The target is a CYTH domain-containing protein: MAQEIERKFLVVDDSYKQEAYSQSRIVQGYICSARGRTVRVRIRGDKGYLTIKGASNASGMSRYEWEKEISLQEAEELMKLCEPGVIDKTRYLVKSGKHTFEIDEFYGDNEGLVVAEVELKYEDESYEKPHFIGQEVTGDVRYYNSSLMKTPFCRWETL

The starting nanobody, numbered sequentially along its chain, is: QVQLVESGGGLVQAGGSLRLSCAASGFTGSIDLFAWFRRAPGKEREFVAAIFERDGSTFYTDSVKGRFTISRDHAKNTVSLQMNSLRPEDTAVYYCAAATRDGSDYDKDYEVYWGQGTRVTVSA

Folding the sequences together gives this model.
């Protein structure tokens, strides 16, 4: 299955909040982040999810995966067991032409960070940029969730 | 064990060129992209360029577009940054980075690895 290309941007204002047709809280962390034994807790909106993944097989192409929806209350309790670096954000969805932009506003150790993303089928696919879209940061891996969990935005000036 | 080792830094006069190289080894998962970052004195580390493993597409920060070229050599397992028309503002420590998808996170989270950096100094 072909992977889409994600384009990432910073924003110049908060008008995405009025333009959004949907928003949801996303909180996620790992009770165990060890390779071959990951246990992830995620809250999305009013529901929780518990995901457990095993080690990759010898080819590196498959691994056991189990996921179950759990209540928000259960997810909140399990979140207390997570390793440091929990991601806490609100995701806004904004329609722009044929595409949907996802705007993540981060909290906690990532306070002040807002990142917009759009998925494209091809590198050259045209798309309409909402007016709140600023500098492109595509390929800047510092903005990835896994990087932010280890090196949160609040620490970027000291690195 | 994963290693990224940069080379090719040095002192060059403005208008000159340098080619940085990053040797990659020890990766057991799928590599999604390689990137170059830089950190100038007194500034935050900033993105320079990336190349995606899937289709070879490239992305550059605006200040280097048209002057820098990122490239991938699969036979040597290296990533290079050709830096032309260098300016004093390009003076920085340059870092190689790689992102791998561990296959366990459908939210497209990645593991990111960093090299130790190579110093580039551009004199006026």
């Amino acid at each position: 299955m072909a992977q889409e290309i994600e384009r990432k941007f910073l924003v110049v204002d908060d008008s995405y909040k009025q333009e959004a047709y949907s928003q949801s809280r996303i909180v996620q962390g790992y009770i165990c982040s060890a390779r071959g034994r990951t246990v992830r807790v995620r809250i999305r909106g009013d529901k929780g999810y518990l995901t457990i993944k095993g080690a990759s097989n010898a080819s590196g192409m498959s691994r056991y995966e189990w996921e179950k929806e759990i209540s928000l209350q259960e997810a909140e309790e399990l979140m207390k067991l997570c390793e440091p670096g929990v991601i806490d954000k609100t995701r806004y969805l904004v329609k722009s032409g044929k595409h949907t932009f996802e705007i993540d506003e981060f909290y906690g150790d990532n306070e002040g960070l807002v990142v917009a993303e759009v998925e494209l089928k091809y590198e050259d696919e045209s798309y309409e940029k909402p007016h709140f879209i600023g500098q492109e940061v595509t390929g800047d891996v510092r903005y990835y969730n896994s990087s932010l969990m280890k090196t949160p935005f609040c620490r970027w000036e000291t690195l | 064990q994963v290693q990224l080792v940069e080379s090719g830094g040095g002192l060059v006069q403005a208008g000159g060129s340098l080619r940085l190289s990053c040797a990659a080894s020890g990766f057991t998962g799928s590599i999604d992209l390689f990137a170059w970052f830089r950190r100038a004195p007194g500034k935050e580390r900033e993105f320079v360029a990336a190349i995606f493993e899937r289709d070879g597409s490239t992305f550059y920060t605006d200040s280097v577009k048209g002057r820098f070229t990122i490239s991938r050599d699969h036979a040597k397992n290296t990533v290079s940054l050709q830096m032309n028309s260098l300016r004093p503002e390009d003076t920085a420590v340059y870092y190689c980075a790689a992102a791998t998808r561990d296959g366990s996170d459908y939210d497209k989270d990645y593991e990111v690895y960093w090299g130790q950096g190579t110093r580039v100094t551009v004199s006026a």

Every structure and outcome here is a prediction, with no binding experiment behind it.

## Position 29

We begin with leucine in place of Gly29, a CDR1 residue with no consistent target contact. Predicted affinity is essentially unchanged, so the starting design remains the parent, on which we build each variant. The leucine only grazes the target's Arg35 and Ser56, probably too lightly to matter.

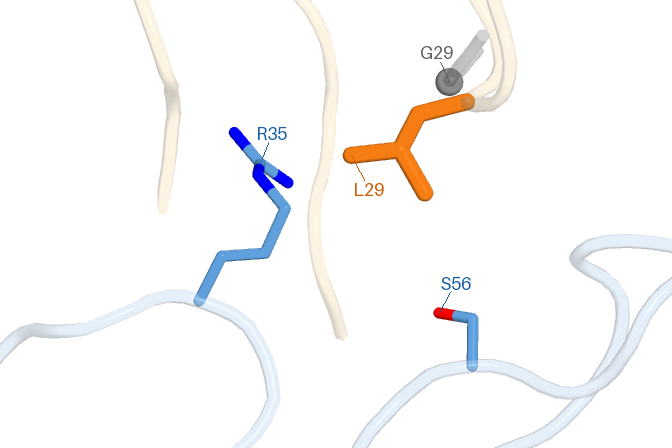
Leucine (orange) in place of Gly29 (gray), with target Arg35 and Ser56 (blue). Only one of the repeated predictions is pictured each time, with dashes for its possible hydrogen bonds; the text counts only contacts that most of the models share.

## Position 109

Next comes asparagine in place of Asp109, which lightly contacts target Gln28, Tyr30, Asn145 and Ser146 from CDR3. The calculation strongly disfavors it and yields no reliable complex. Asparagine keeps aspartate's shape, which suggests that the negative charge is what counts.

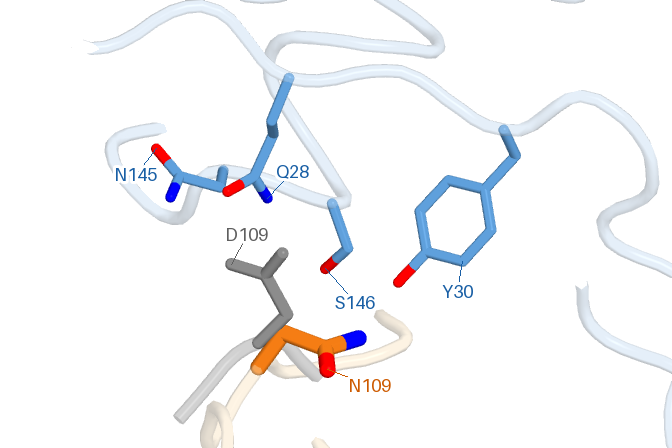
Asparagine in place of Asp109, overlaid on the parent's pose, with target Gln28, Tyr30, Asn145 and Ser146.

## Position 35

Now take serine in place of Ala35, a CDR1 residue that brushes target Gly139. The mutation is predicted to be neutral, and we leave it behind. Serine skims target Gly139 and Val141, apparently gaining little from its hydroxyl.

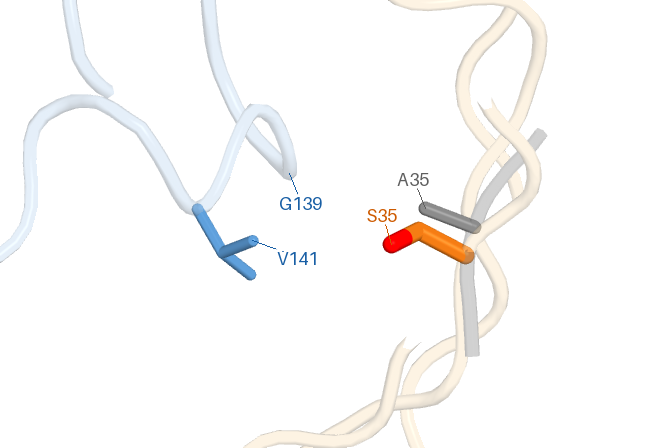
Serine in place of Ala35, with target Gly139 and Val141.

## Positions 106 and 113

Here CDR3 receives phenylalanine in place of Tyr106, which has no steady partner, and arginine in place of Tyr113, which grazes target Arg35. Predicted affinity decreases, and the binding geometry becomes uncertain. Repulsion between arginines or the lost hydroxyl at 106 could be responsible; we cannot separate them.

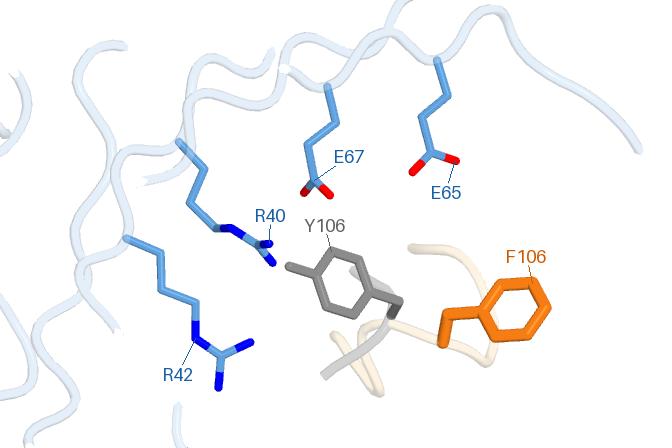
Phenylalanine in place of Tyr106, overlaid on the parent's pose, with target Arg40, Arg42, Glu65 and Glu67.

## Positions 99 and 104

Another CDR3 pair puts valine in place of Ala99, which just reaches target Val141 and Tyr144, and threonine in place of Ser104, which lacks a stable contact. By the model, this variant is much less likely to bind. No dependable pose emerges. Branched valine may crowd the target, though either mutation could be the cause.

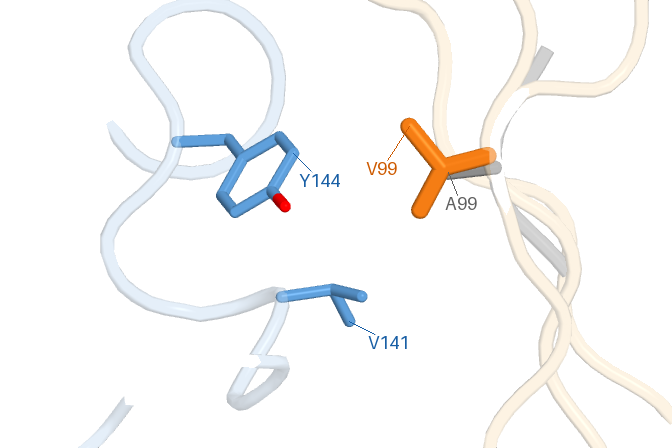
Valine in place of Ala99, with target Val141 and Tyr144.

## Position 111

Consider lysine in place of Glu111, a CDR3 residue salt-bridged to target Lys150. Predicted affinity decreases sharply. The model cannot place this nanobody with confidence, plausibly because the charge reversal turns attraction into repulsion.

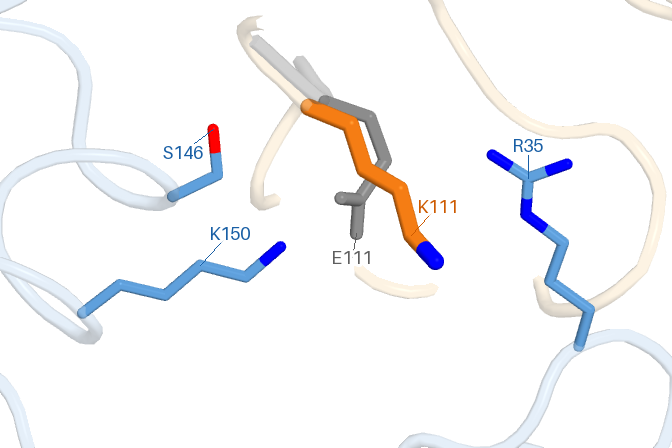
Lysine in place of Glu111, overlaid on the parent's pose, with target Arg35, Ser146 and Lys150.

## Positions 55 and 113

This variant has glycine in place of Asp55 in CDR2 and tryptophan in place of Tyr113. The old residues brush target Ile5 and Arg35, respectively. The calculation favors the pair, and the variant becomes the parent. Gly55 makes a backbone hydrogen bond to target Gln3, perhaps helped by glycine's flexibility, while Trp113 only grazes Arg35. Neither mutation can take the credit alone.

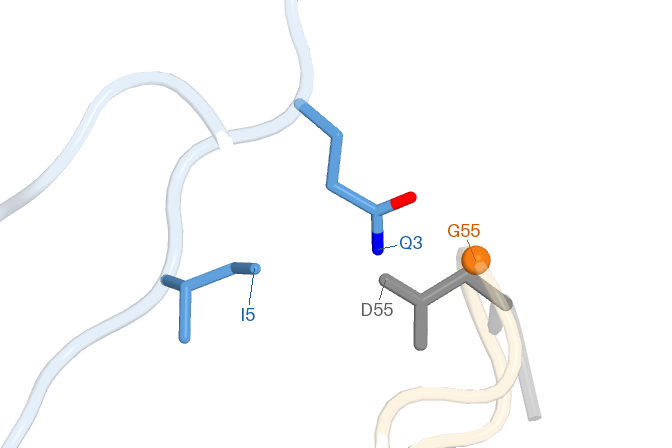
Glycine in place of Asp55, with target Gln3 and Ile5.

## Position 107

We turn to glutamine in place of Asp107. This CDR3 aspartate rests against target Arg42 and forms salt bridges with Lys89 and Arg91, although the target's Asp104 is close. The mutation is predicted to be strongly deleterious, leaving no trustworthy pose. Losing attraction to the basic residues probably outweighs any relief from repulsion.

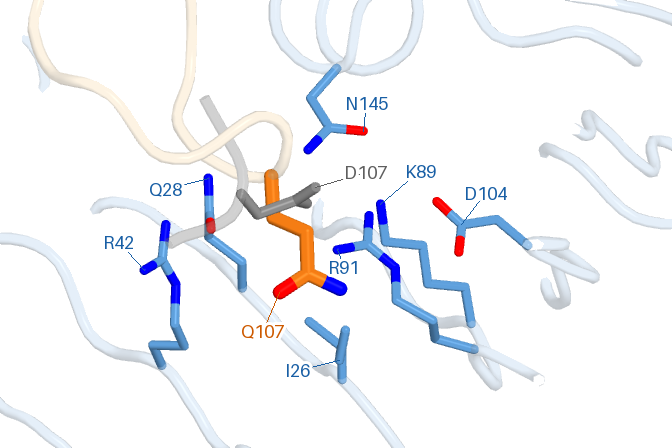
Glutamine in place of Asp107, overlaid on the parent's pose, with target residues including Arg42, Lys89, Arg91 and Asp104.

## Position 29 again

We return to leucine in place of Gly29, which still has no consistent contact. Predicted affinity increases, and the mutation is carried forward. Leucine now lies against target Arg63, and the binder's Leu33 gains packing with target Tyr144. Its value seems to depend on the surrounding sequence, perhaps through small shifts in the loops.

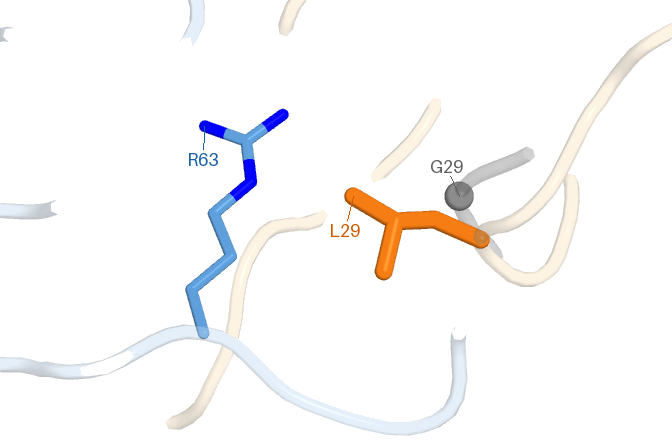
Leucine in place of Gly29, with target Arg63.

## Position 109 again

Next is alanine in place of Asp109, which in this parent hydrogen-bonds to target Gln28 and Tyr30 and forms salt bridges with Arg40 and Arg42. The model finds binding far less likely and settles on no clear arrangement. Together with the asparagine result, this points to a need for the carboxylate.

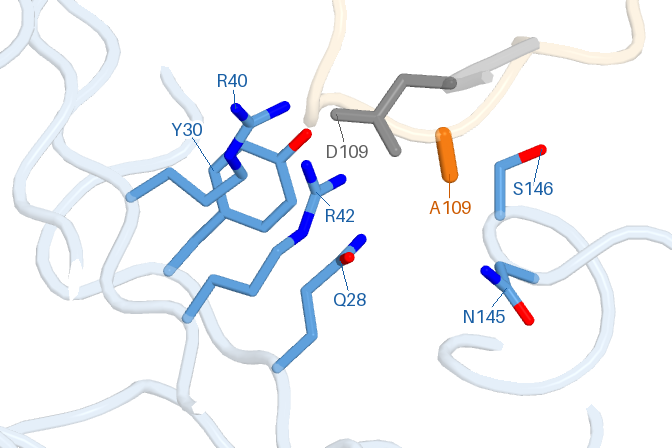
Alanine in place of Asp109, overlaid on the parent's pose, with target residues including Gln28, Tyr30, Arg40 and Arg42.

## Positions 54 and 97

Now we have lysine in place of Arg54 in CDR2 and phenylalanine in place of Ala97 in CDR3. Arg54 skims target Ala2 through Ile5, and Ala97 brushes target Val141. The pair is heavily disfavored by the calculation, and its pose is unresolved. The bulky ring may not fit, but losing the arginine could also matter.

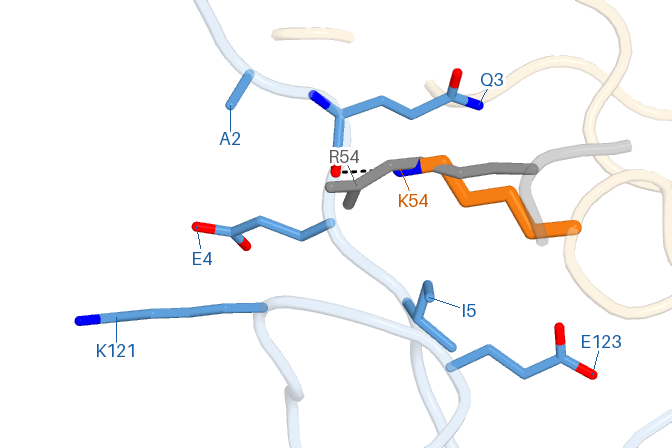
Lysine in place of Arg54, with target Ala2 through Ile5, Lys121 and Glu123.

## Position 113

What about glutamate in place of Trp113, which now leans on target Arg35? Predicted affinity decreases, even though the glutamate forms a salt bridge with Arg35. An aromatic face may suit that arginine better here. Other contacts shift too, including loss of the bridge from binder Asp107 to target Lys89.

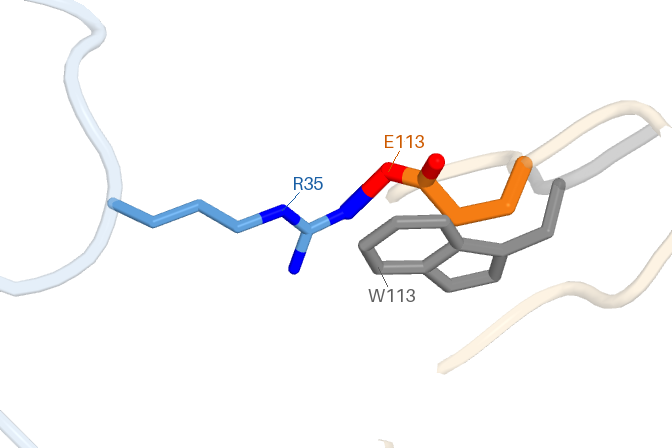
Glutamate in place of Trp113, with target Arg35.

## Position 111 again

Here is threonine in place of Glu111, which in this parent both packs and pairs its charge with target Arg35. The mutation is predicted to be deleterious. Threonine merely brushes target Ser146, and binder Asp102 loses its bridge to target Lys53. This basic neighborhood appears to prefer an acid, consistent with the larger penalty for lysine.

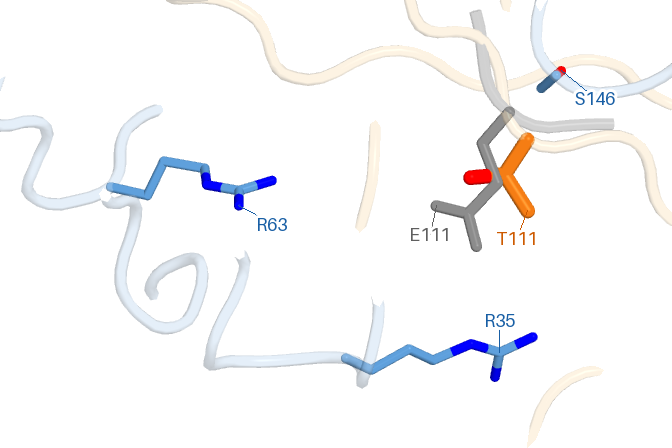
Threonine in place of Glu111, with target Arg35, Arg63 and Ser146.

## Position 32

Back in CDR1, we have tyrosine in place of Asp32, which makes no lasting target contact. Predicted affinity increases greatly, and this variant becomes the parent. Tyrosine packs against target Ile5 and hydrogen-bonds to the backbone of Glu6. Binder Phe52 gains packing with target Ile5 and Glu123, although Leu33 and Asp107 lose contacts. Tyrosine probably suits this strand by offering both a nonpolar surface and hydrogen bonding.

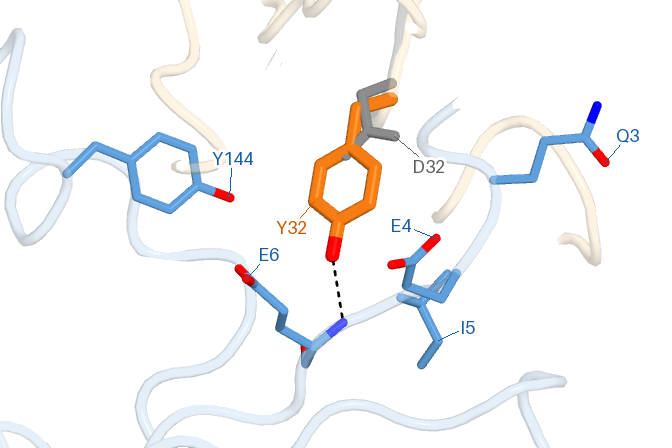
Tyrosine in place of Asp32, with target Gln3 through Glu6 and Tyr144.

## Position 50

Take serine in place of Ala50, a CDR2 residue nestled against target Gly139. The calculation disfavors it. Serine keeps that contact, but binder Tyr32 and Phe52 lose packing with target Ile5 and Glu123, respectively, while Asp107 gains salt bridges. A hydroxyl may be awkward here, though the local contacts alone don't explain the result.

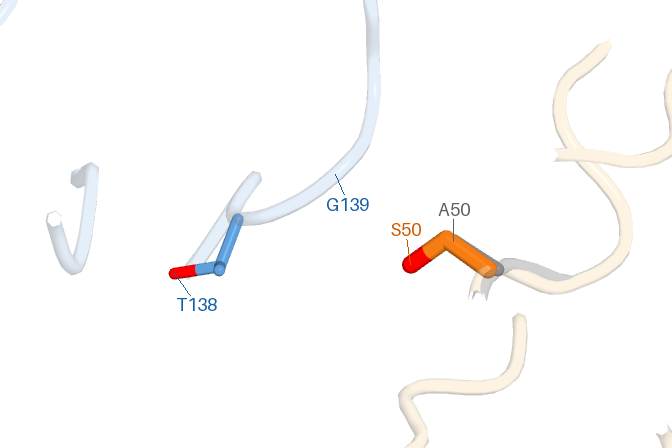
Serine in place of Ala50, with target Thr138 and Gly139.

## What the predictions favor

The best variant carries Leu29, Tyr32, Gly55 and Trp113. Its interface is confidently modelled, and its predicted affinity is far above the starting design's.

Its sequence is: QVQLVESGGGLVQAGGSLRLSCAASGFTLSIYLFAWFRRAPGKEREFVAAIFERGGSTFYTDSVKGRFTISRDHAKNTVSLQMNSLRPEDTAVYYCAAATRDGSDYDKDYEVWWGQGTRVTVSA

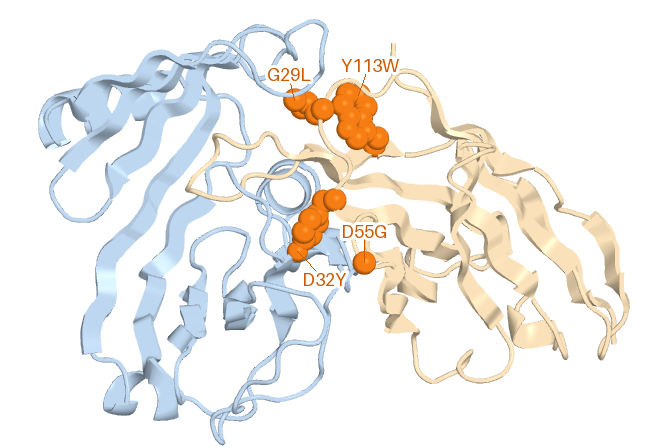
The final complex, with the target pale blue, the binder pale orange and mutated side chains as orange spheres.

So what does this target want? The predictions favor CDR3 acids facing its basic residues: Asp107 and Asp109 against target Arg40 and Arg42, and Glu111 against Arg35. They also favor aromatics, with Tyr32 on target Ile5 and Trp113 on Arg35. Leu29 helps only in the background containing Gly55 and Trp113, and Gly55 is supported only as part of that pair.

The binder's Phe37, Phe47, Phe52 and Phe59 cover the target stretch from Glu136 to Arg142, though no variant tests them. Beside them, alanine is preferred to serine at 50.

The calculations argue against neutralizing or reversing those CDR3 acids and against charge at 113. More tentatively, since the mutations come in pairs, they discourage extra bulk at 97 and 99.